Scientist: An arginine, the first of an adjacent pair in a loop, marks this site on large ribosomal subunit protein mL49 from Mucoromycotina. Facing it is an 83-residue helical minibinder.

The target is: MLRSLTLLARRSYTTANNAPSYFVSRTSNNGIPVYTDFKNGGTQHLTIIRRIEGDAEALKNEIVALFPDAPSNFARVNPVNNHIILKGIHMNEIKEWLIQKGF

The starting binder is: DNDEERRRYRRKMRRYNRIKRAFDRMEFRMDRRMIRLLKAGTEKSKKEYKEFMAYYDEVIDKFYEMFNYEMAILYYEEKLLNQ

Predicted starting complex, target first:
């Protein structure tokens, strides 16, 4: 047994970091590009997901599934810059979820 | 002392709001440039869009990475002060 299951698992983990229909790139500081934004003088709170390659609608739908009680206008994709915008402050939750998905 | 904390909070919030408004104006101008490049629809404008988007993403990341922690603290302080 020259190759262990551990080696194969490490190679699969690296390969599995690419989602089938989308990818989220890390920043140049190796950070997950999820941010909190305050609009309307601080009274409107948004969560912004940036640096999305591919199908941002697919990613948005997966994220919306994390919040089953959210209203119908909870999330949208901005077609100009391909960013996902969520109502409310969810930055840490979304970062952790993206890390668990392998991004 | 709640009064001292409220004064400190308001000072921080005014500084943040001044910087945030300047950032939002810059973001608005960048978005309008992206819209123009997308509307043009040429191979040249698609290339310019990609190059500009890479620059835009770097600027936005640096802004939020610098201020995102402070923003979360200010939001939490606001909730406490409004109880």
């Amino acid at each position: 047994m020259l190759r262990s299951l551990t080696l194969l698992a490490r190679r699969s983990y690296t390969t599995a970091n690419n989602a089938p229909s989308y990818f989220v790139s890390r920043t140049s500081n190796n950070g997950i590009p999820v941010y909190t934004d305050f609009k309307n003088g601080g009274t409107q709170h948004l969560t912004i997901i940036r640096r999305i390659e591919g199908d941002a609608e697919a990613l948005k739908n997966e994220i919306v599934a994390l919040f089953p009680d959210a209203p119908s206008n909870f999330a949208r994709v901005n077609p100009v810059n391909n960013h996902i915008i969520l109502k409310g402050i969810h930055m840490n939750e979304i970062k952790e979820w993206l890390i668990q998905k392998g991004f | 002392d709640n009064d001292e904390e409220r004064r400190r909070y308001r000072r921080k919030m005014r500084r943040y709001n001044r910087i945030k408004r300047a950032f939002d104006r810059m973001e608005f101008r960048m978005d309008r440039r992206m819209i123009r490049l997308l509307k043009a629809g040429t191979e040249k404008s698609k290339k310019e869009y990609k190059e500009f988007m890479a620059y835009y993403d770097e600027v936005i990341d640096k802004f939020y990475e610098m201020f995102n922690y402070e923003m979360a603290i200010l939001y939490y302080e606001e909730k406490l002060l409004n109880q």

Colleague: All structures and binding outcomes here are computer predictions from a model's rating of the interface, not measurements.

Scientist: The first trial is D31E, in binder helix 1, where D31 only grazes target V80 and N81. What happens?

Colleague: It is predicted to improve binding and is carried forward. E31 hydrogen-bonds to target N78 and rests against V80, probably because the extra methylene extends its reach. Binder Y56 also gains contacts with target N81 and H83.

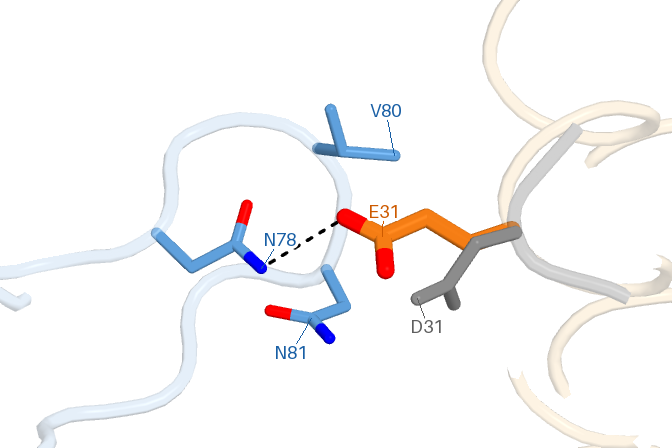
D31E, with the old side chain gray, the new one orange, and target N78, V80 and N81 blue. In every panel, a dashed line is a polar contact in that particular model; the discussion ignores those that don't recur across predictions.

Scientist: What about adding M34L and I35A? Binder M34 skims target V80 and N81, while I35 sits against V80.

Colleague: Together they are predicted to stabilize the complex, so both stay. The contacts are essentially unchanged, leaving the gain unexplained, and neither mutation can take sole credit.

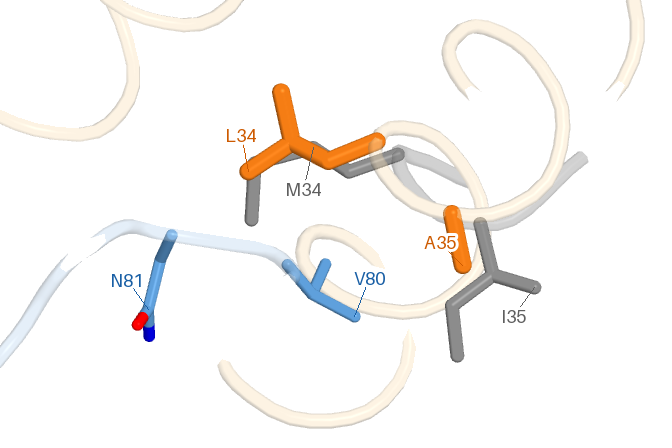
M34L and I35A beside target V80 and N81.

Scientist: In binder helix 2, Y75 lies against target F38. How does Y75Q fare?

Colleague: It is predicted to improve binding and joins the best design so far. Q75 only brushes F38, while binder E65 trades a hydrogen bond to target T27 for packing against target Y35. These shifts offer no clear explanation.

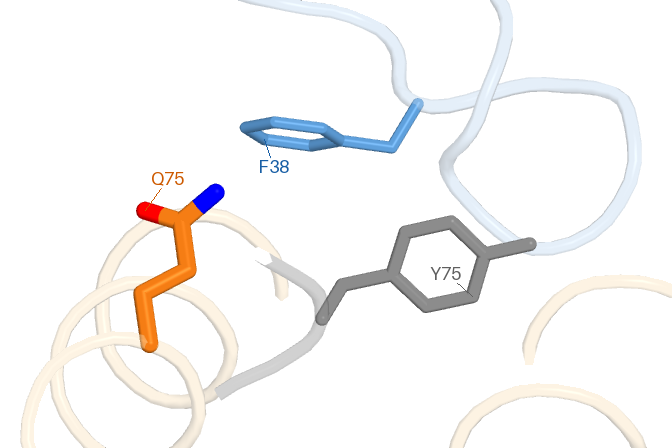
Y75Q near target F38, with the old binder laid onto the new pose.

Scientist: Binder Y16 just reaches that same F38. What does Y16W do?

Colleague: Predicted binding is about the same, so Y16 stays. W16 finds no lasting contact, although binder K20 and F67 pick up contacts with target F38.

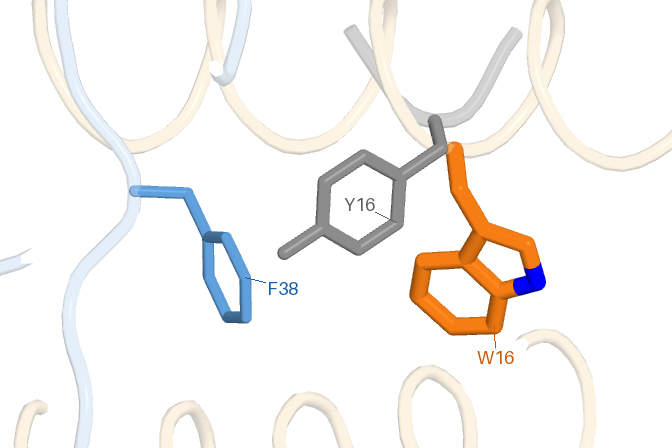
Y16W and target F38.

Scientist: And Y56R? Binder Y56 hydrogen-bonds to target N81 and leans on N81 and H83.

Colleague: That is predicted to destabilize the complex severely, and is dropped. R56 loses those contacts and puts a positive charge near target R50, the loop arginine, so repulsion is a likely cause.

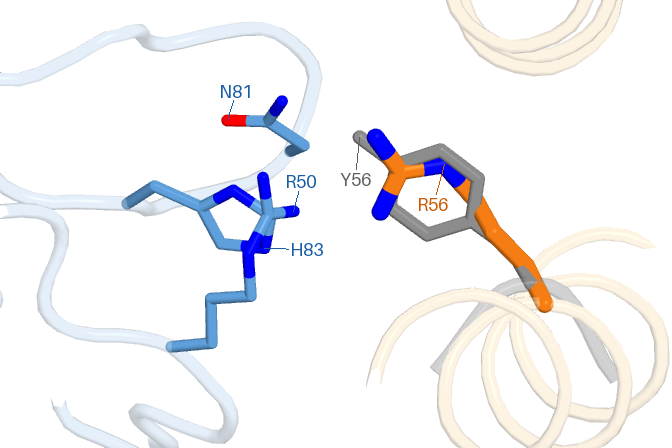
Y56R among target R50, N81 and H83.

Scientist: Binder L34 has only glancing contact with target V80 and N81. What comes of L34F?

Colleague: The predicted stability hardly moves, and L34 remains. F34 settles against V80, but binder E31 stops packing there, so gains and losses may cancel.

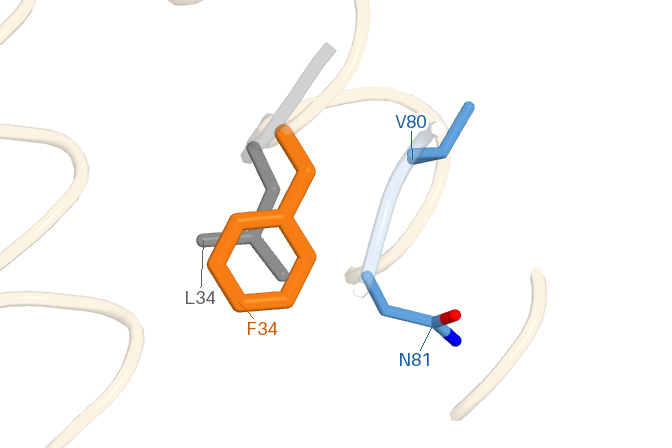
L34F next to target V80 and N81.

Scientist: How about D57Q? Binder D57 makes a salt bridge and a backbone hydrogen bond to target R50, and packs against target R51.

Colleague: It is predicted to impair binding, so D57 stays. Q57 still meets R51 but loses both links to R50. A neutral amide is presumably a poor substitute for a carboxylate beside two arginines.

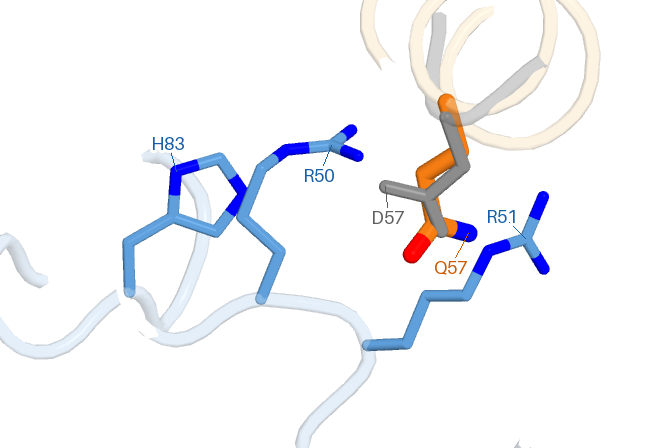
D57Q with target R50, R51 and H83.

Scientist: Returning to binder Y16 and its faint contact with target F38, what about Y16R?

Colleague: Binding is predicted to stay level, and the mutation is not kept. Like tryptophan, arginine makes no steady contact here, suggesting that this position contributes little.

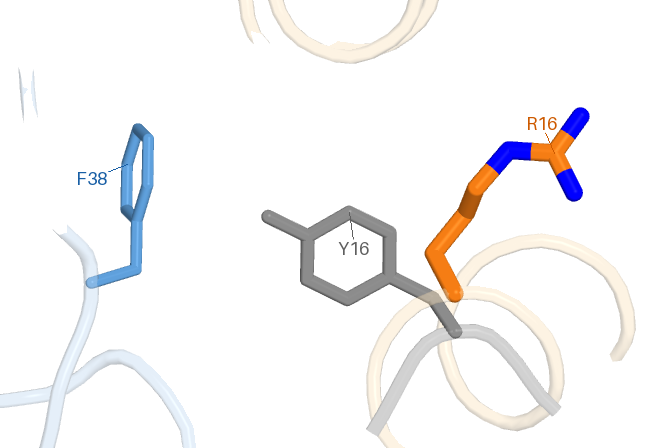
Y16R and target F38.

Scientist: The next trial pairs E58L with E65Y. Binder E58 hydrogen-bonds to target S28 and forms a salt bridge with R51; binder E65 hydrogen-bonds to target N29 and lies against Y35.

Colleague: The pair is predicted to destabilize the complex and is set aside. L58 merely grazes target R51, as Y65 does target Y35. The lost polar contacts probably matter, though the two effects cannot be separated.

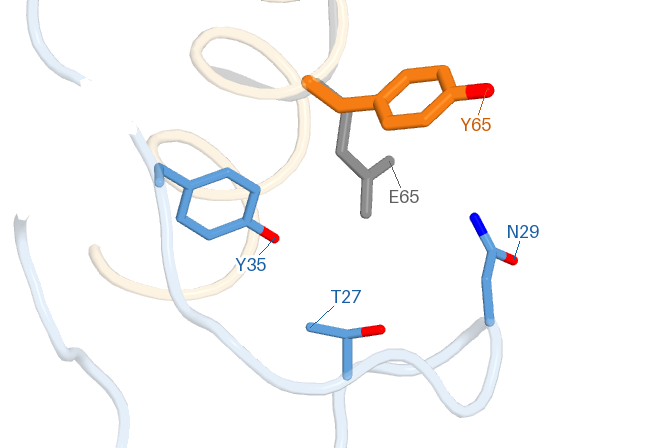
E65Y near target T27, N29 and Y35.

Scientist: Binder A35 rests on target V80. What follows from A35G?

Colleague: No real change in binding is predicted, so A35 remains. Glycine scarcely reaches V80, and binder K20 gains a hydrogen bond to the backbone of target F38. Bulk at binder position 35 seems dispensable.

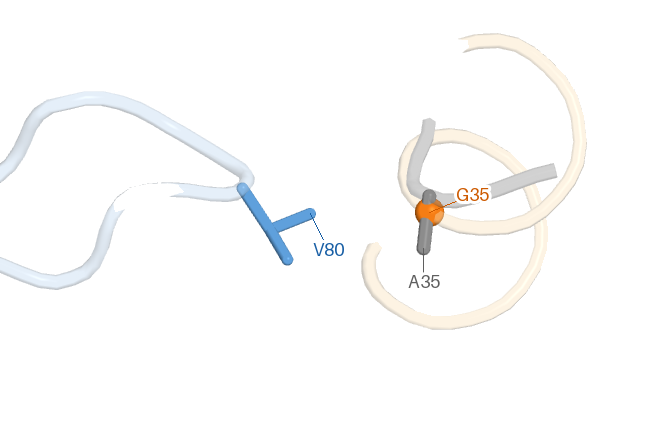
A35G beside target V80.

Scientist: And E31L with N68H? Binder E31 hydrogen-bonds to target N78 and contacts V80, while binder N68 hydrogen-bonds to the backbone of target T36.

Colleague: These are predicted to impair binding, and neither is kept. L31 packs against target N81, and H68 has no stable partner. Both hydrogen bonds vanish, as does one from binder D61 to target Y35, which may outweigh new helix 1 contacts with target F38 and G41.

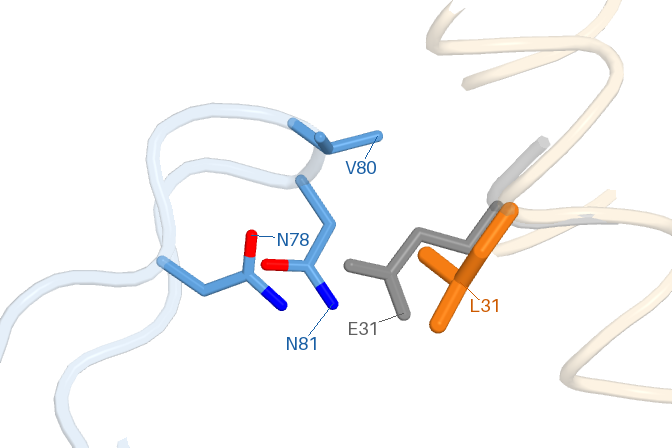
E31L with target N78, V80 and N81.

Scientist: What about E31T with D61F? Binder E31 meets target N78 and V80. Binder D61 packs against target T27 and Y35, hydrogen-bonds to Y35, and forms salt bridges with R50 and R51.

Colleague: This combination is predicted to destabilize the complex, so the best design so far stands. T31 keeps only the V80 contact. F61 lies against target T27, N29 and Y35 without the aspartate's polar links, and binder E58 loses its bridge to R51. Lost charge pairing is a plausible cause, though D61F is not tested alone.

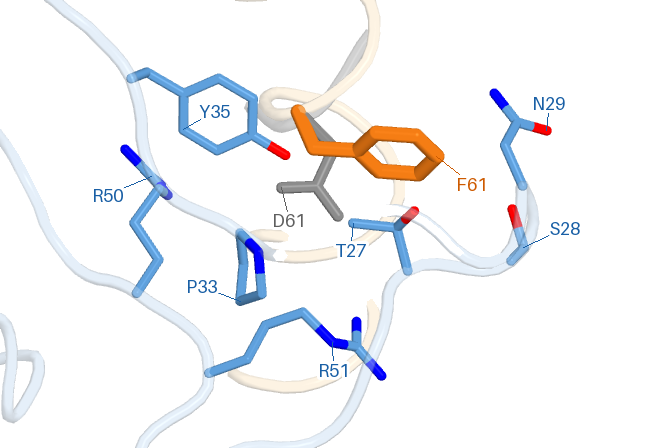
D61F amid target T27, N29, Y35, R50 and R51.

Scientist: Y56F removes the hydroxyl from the binder tyrosine that hydrogen-bonds to target N81 and also contacts H83. What is the result?

Colleague: Predicted binding is essentially unchanged, and Y56 stays. F56 gives up those contacts and just brushes target R50. They therefore seem expendable, which points to charge as the trouble with Y56R.

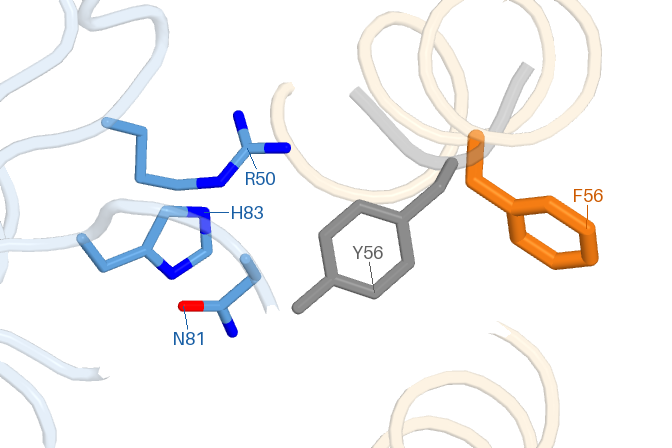
Y56F among target R50, N81 and H83.

Scientist: Now L38F with D57V. Binder L38 sits against target V80, and binder D57 pairs with target R50 while touching R51.

Colleague: They are predicted to impair binding and are dropped. F38 only skims target P79 and V80, V57 retains just the R51 contact, and binder E31 loses its hold on target N78 and V80. As with D57Q, the missing salt bridge may contribute.

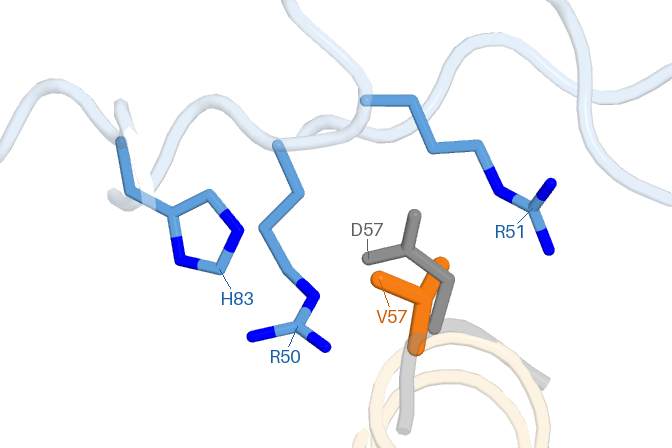
D57V with target R50, R51 and H83.

Scientist: How do I60E and Q75W fare? Binder I60 lies against target R50, and binder Q75 grazes target F38.

Colleague: Jointly they are predicted to destabilize the complex, so neither stays. Yet E60 adds a salt bridge to R50, and W75 packs against target F38 and I89. Binder E31 shifts from target N78 and V80 to N81, but the contacts do not readily explain the outcome.

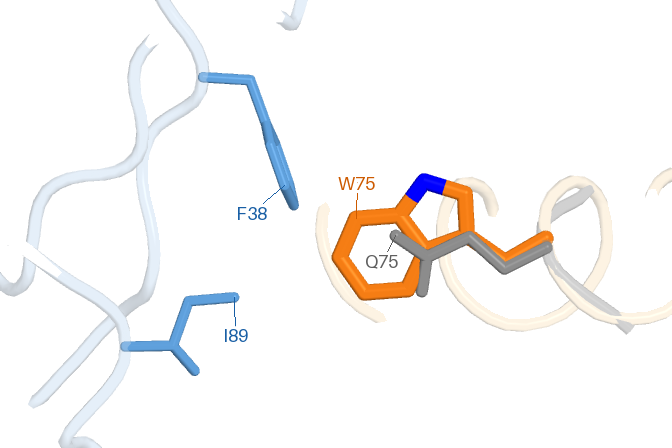
Q75W beside target F38 and I89.

Scientist: What of E31M with Y49D? Binder E31 engages target N78 and V80, and binder Y49 hydrogen-bonds to the V80 backbone.

Colleague: The pair is predicted to impair binding and is left out. M31 keeps only the V80 contact, and D49 has no steady partner, perhaps being too short. Binder L38 and M53 also lose packing against target V80 and N81, respectively, suggesting a looser fit around that loop.

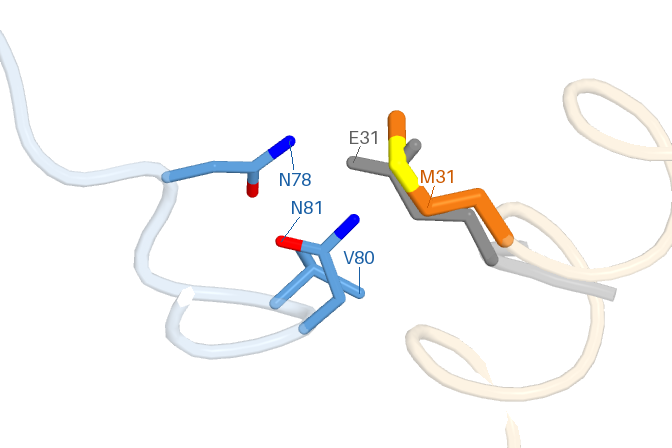
E31M with target N78, V80 and N81.

Scientist: And E31T with Y56E? Binder E31 again starts against target N78 and V80, and binder Y56 against target N81 and H83.

Colleague: These are predicted to improve binding, and both are kept. T31 rests on V80, while E56 forms a salt bridge with target R50. Binder E27 also gains a bridge to R50 and binder M53 meets target H83, though binder E65 loses its hydrogen bond to target N29. Charge complementarity would fit the series at position 56, from arginine through the neutral rings to glutamate, but no variant isolates Y56E.

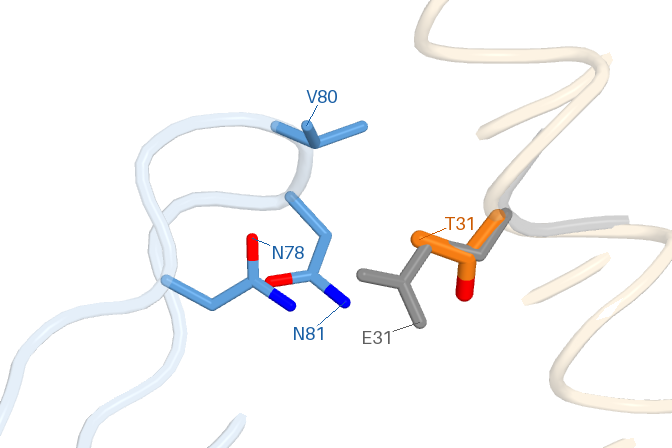
E31T with target N78, V80 and N81.

Scientist: Which design ranks highest overall?

Colleague: The one carrying D31T, M34L, I35A, Y56E and Y75Q relative to the start. Together these are predicted to improve binding greatly, and the interface is modelled with confidence.

Its sequence is: DNDEERRRYRRKMRRYNRIKRAFDRMEFRMTRRLARLLKAGTEKSKKEYKEFMAYEDEVIDKFYEMFNYEMAILQYEEKLLNQ

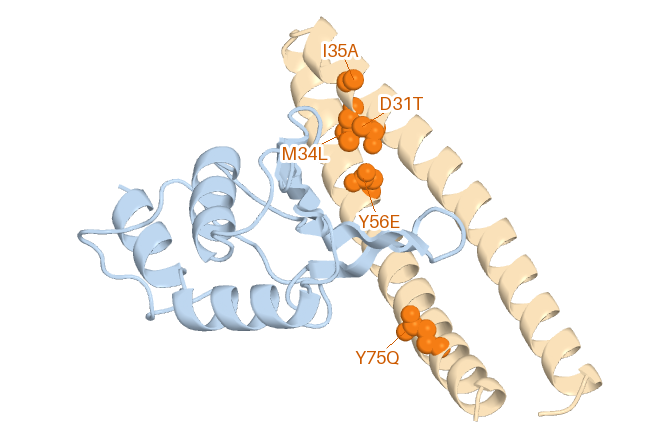
The whole final complex, with the target pale blue, the binder pale orange, and side chains that differ from the start as orange spheres.

Scientist: So what does this target want from a binder?

Colleague: The predictions favor acidic side chains around target R50 and R51, supplied by binder E27, E56, D57, E58 and D61. Not every added acid comes with a gain, so isoleucine remains the supported choice at binder position 60.

Around target V80 and N81, they favor modest side chains at binder positions 31 and 35, hydrophobic packing from binder L38 and M53, and a tyrosine at 49 that reaches the target backbone. The modelled interface also pairs binder K20 and D24 with target D37 and K39, sets binder Y64 against target Y35 and D37, and hydrogen-bonds binder N68 to target T36, though none of these is tested alone.

Above all, the predictions argue against a positive charge at binder position 56, and then against neutralizing the acids facing the arginines. Larger aromatics at binder positions 16, 34 and 75 show no predicted benefit in the variants tried.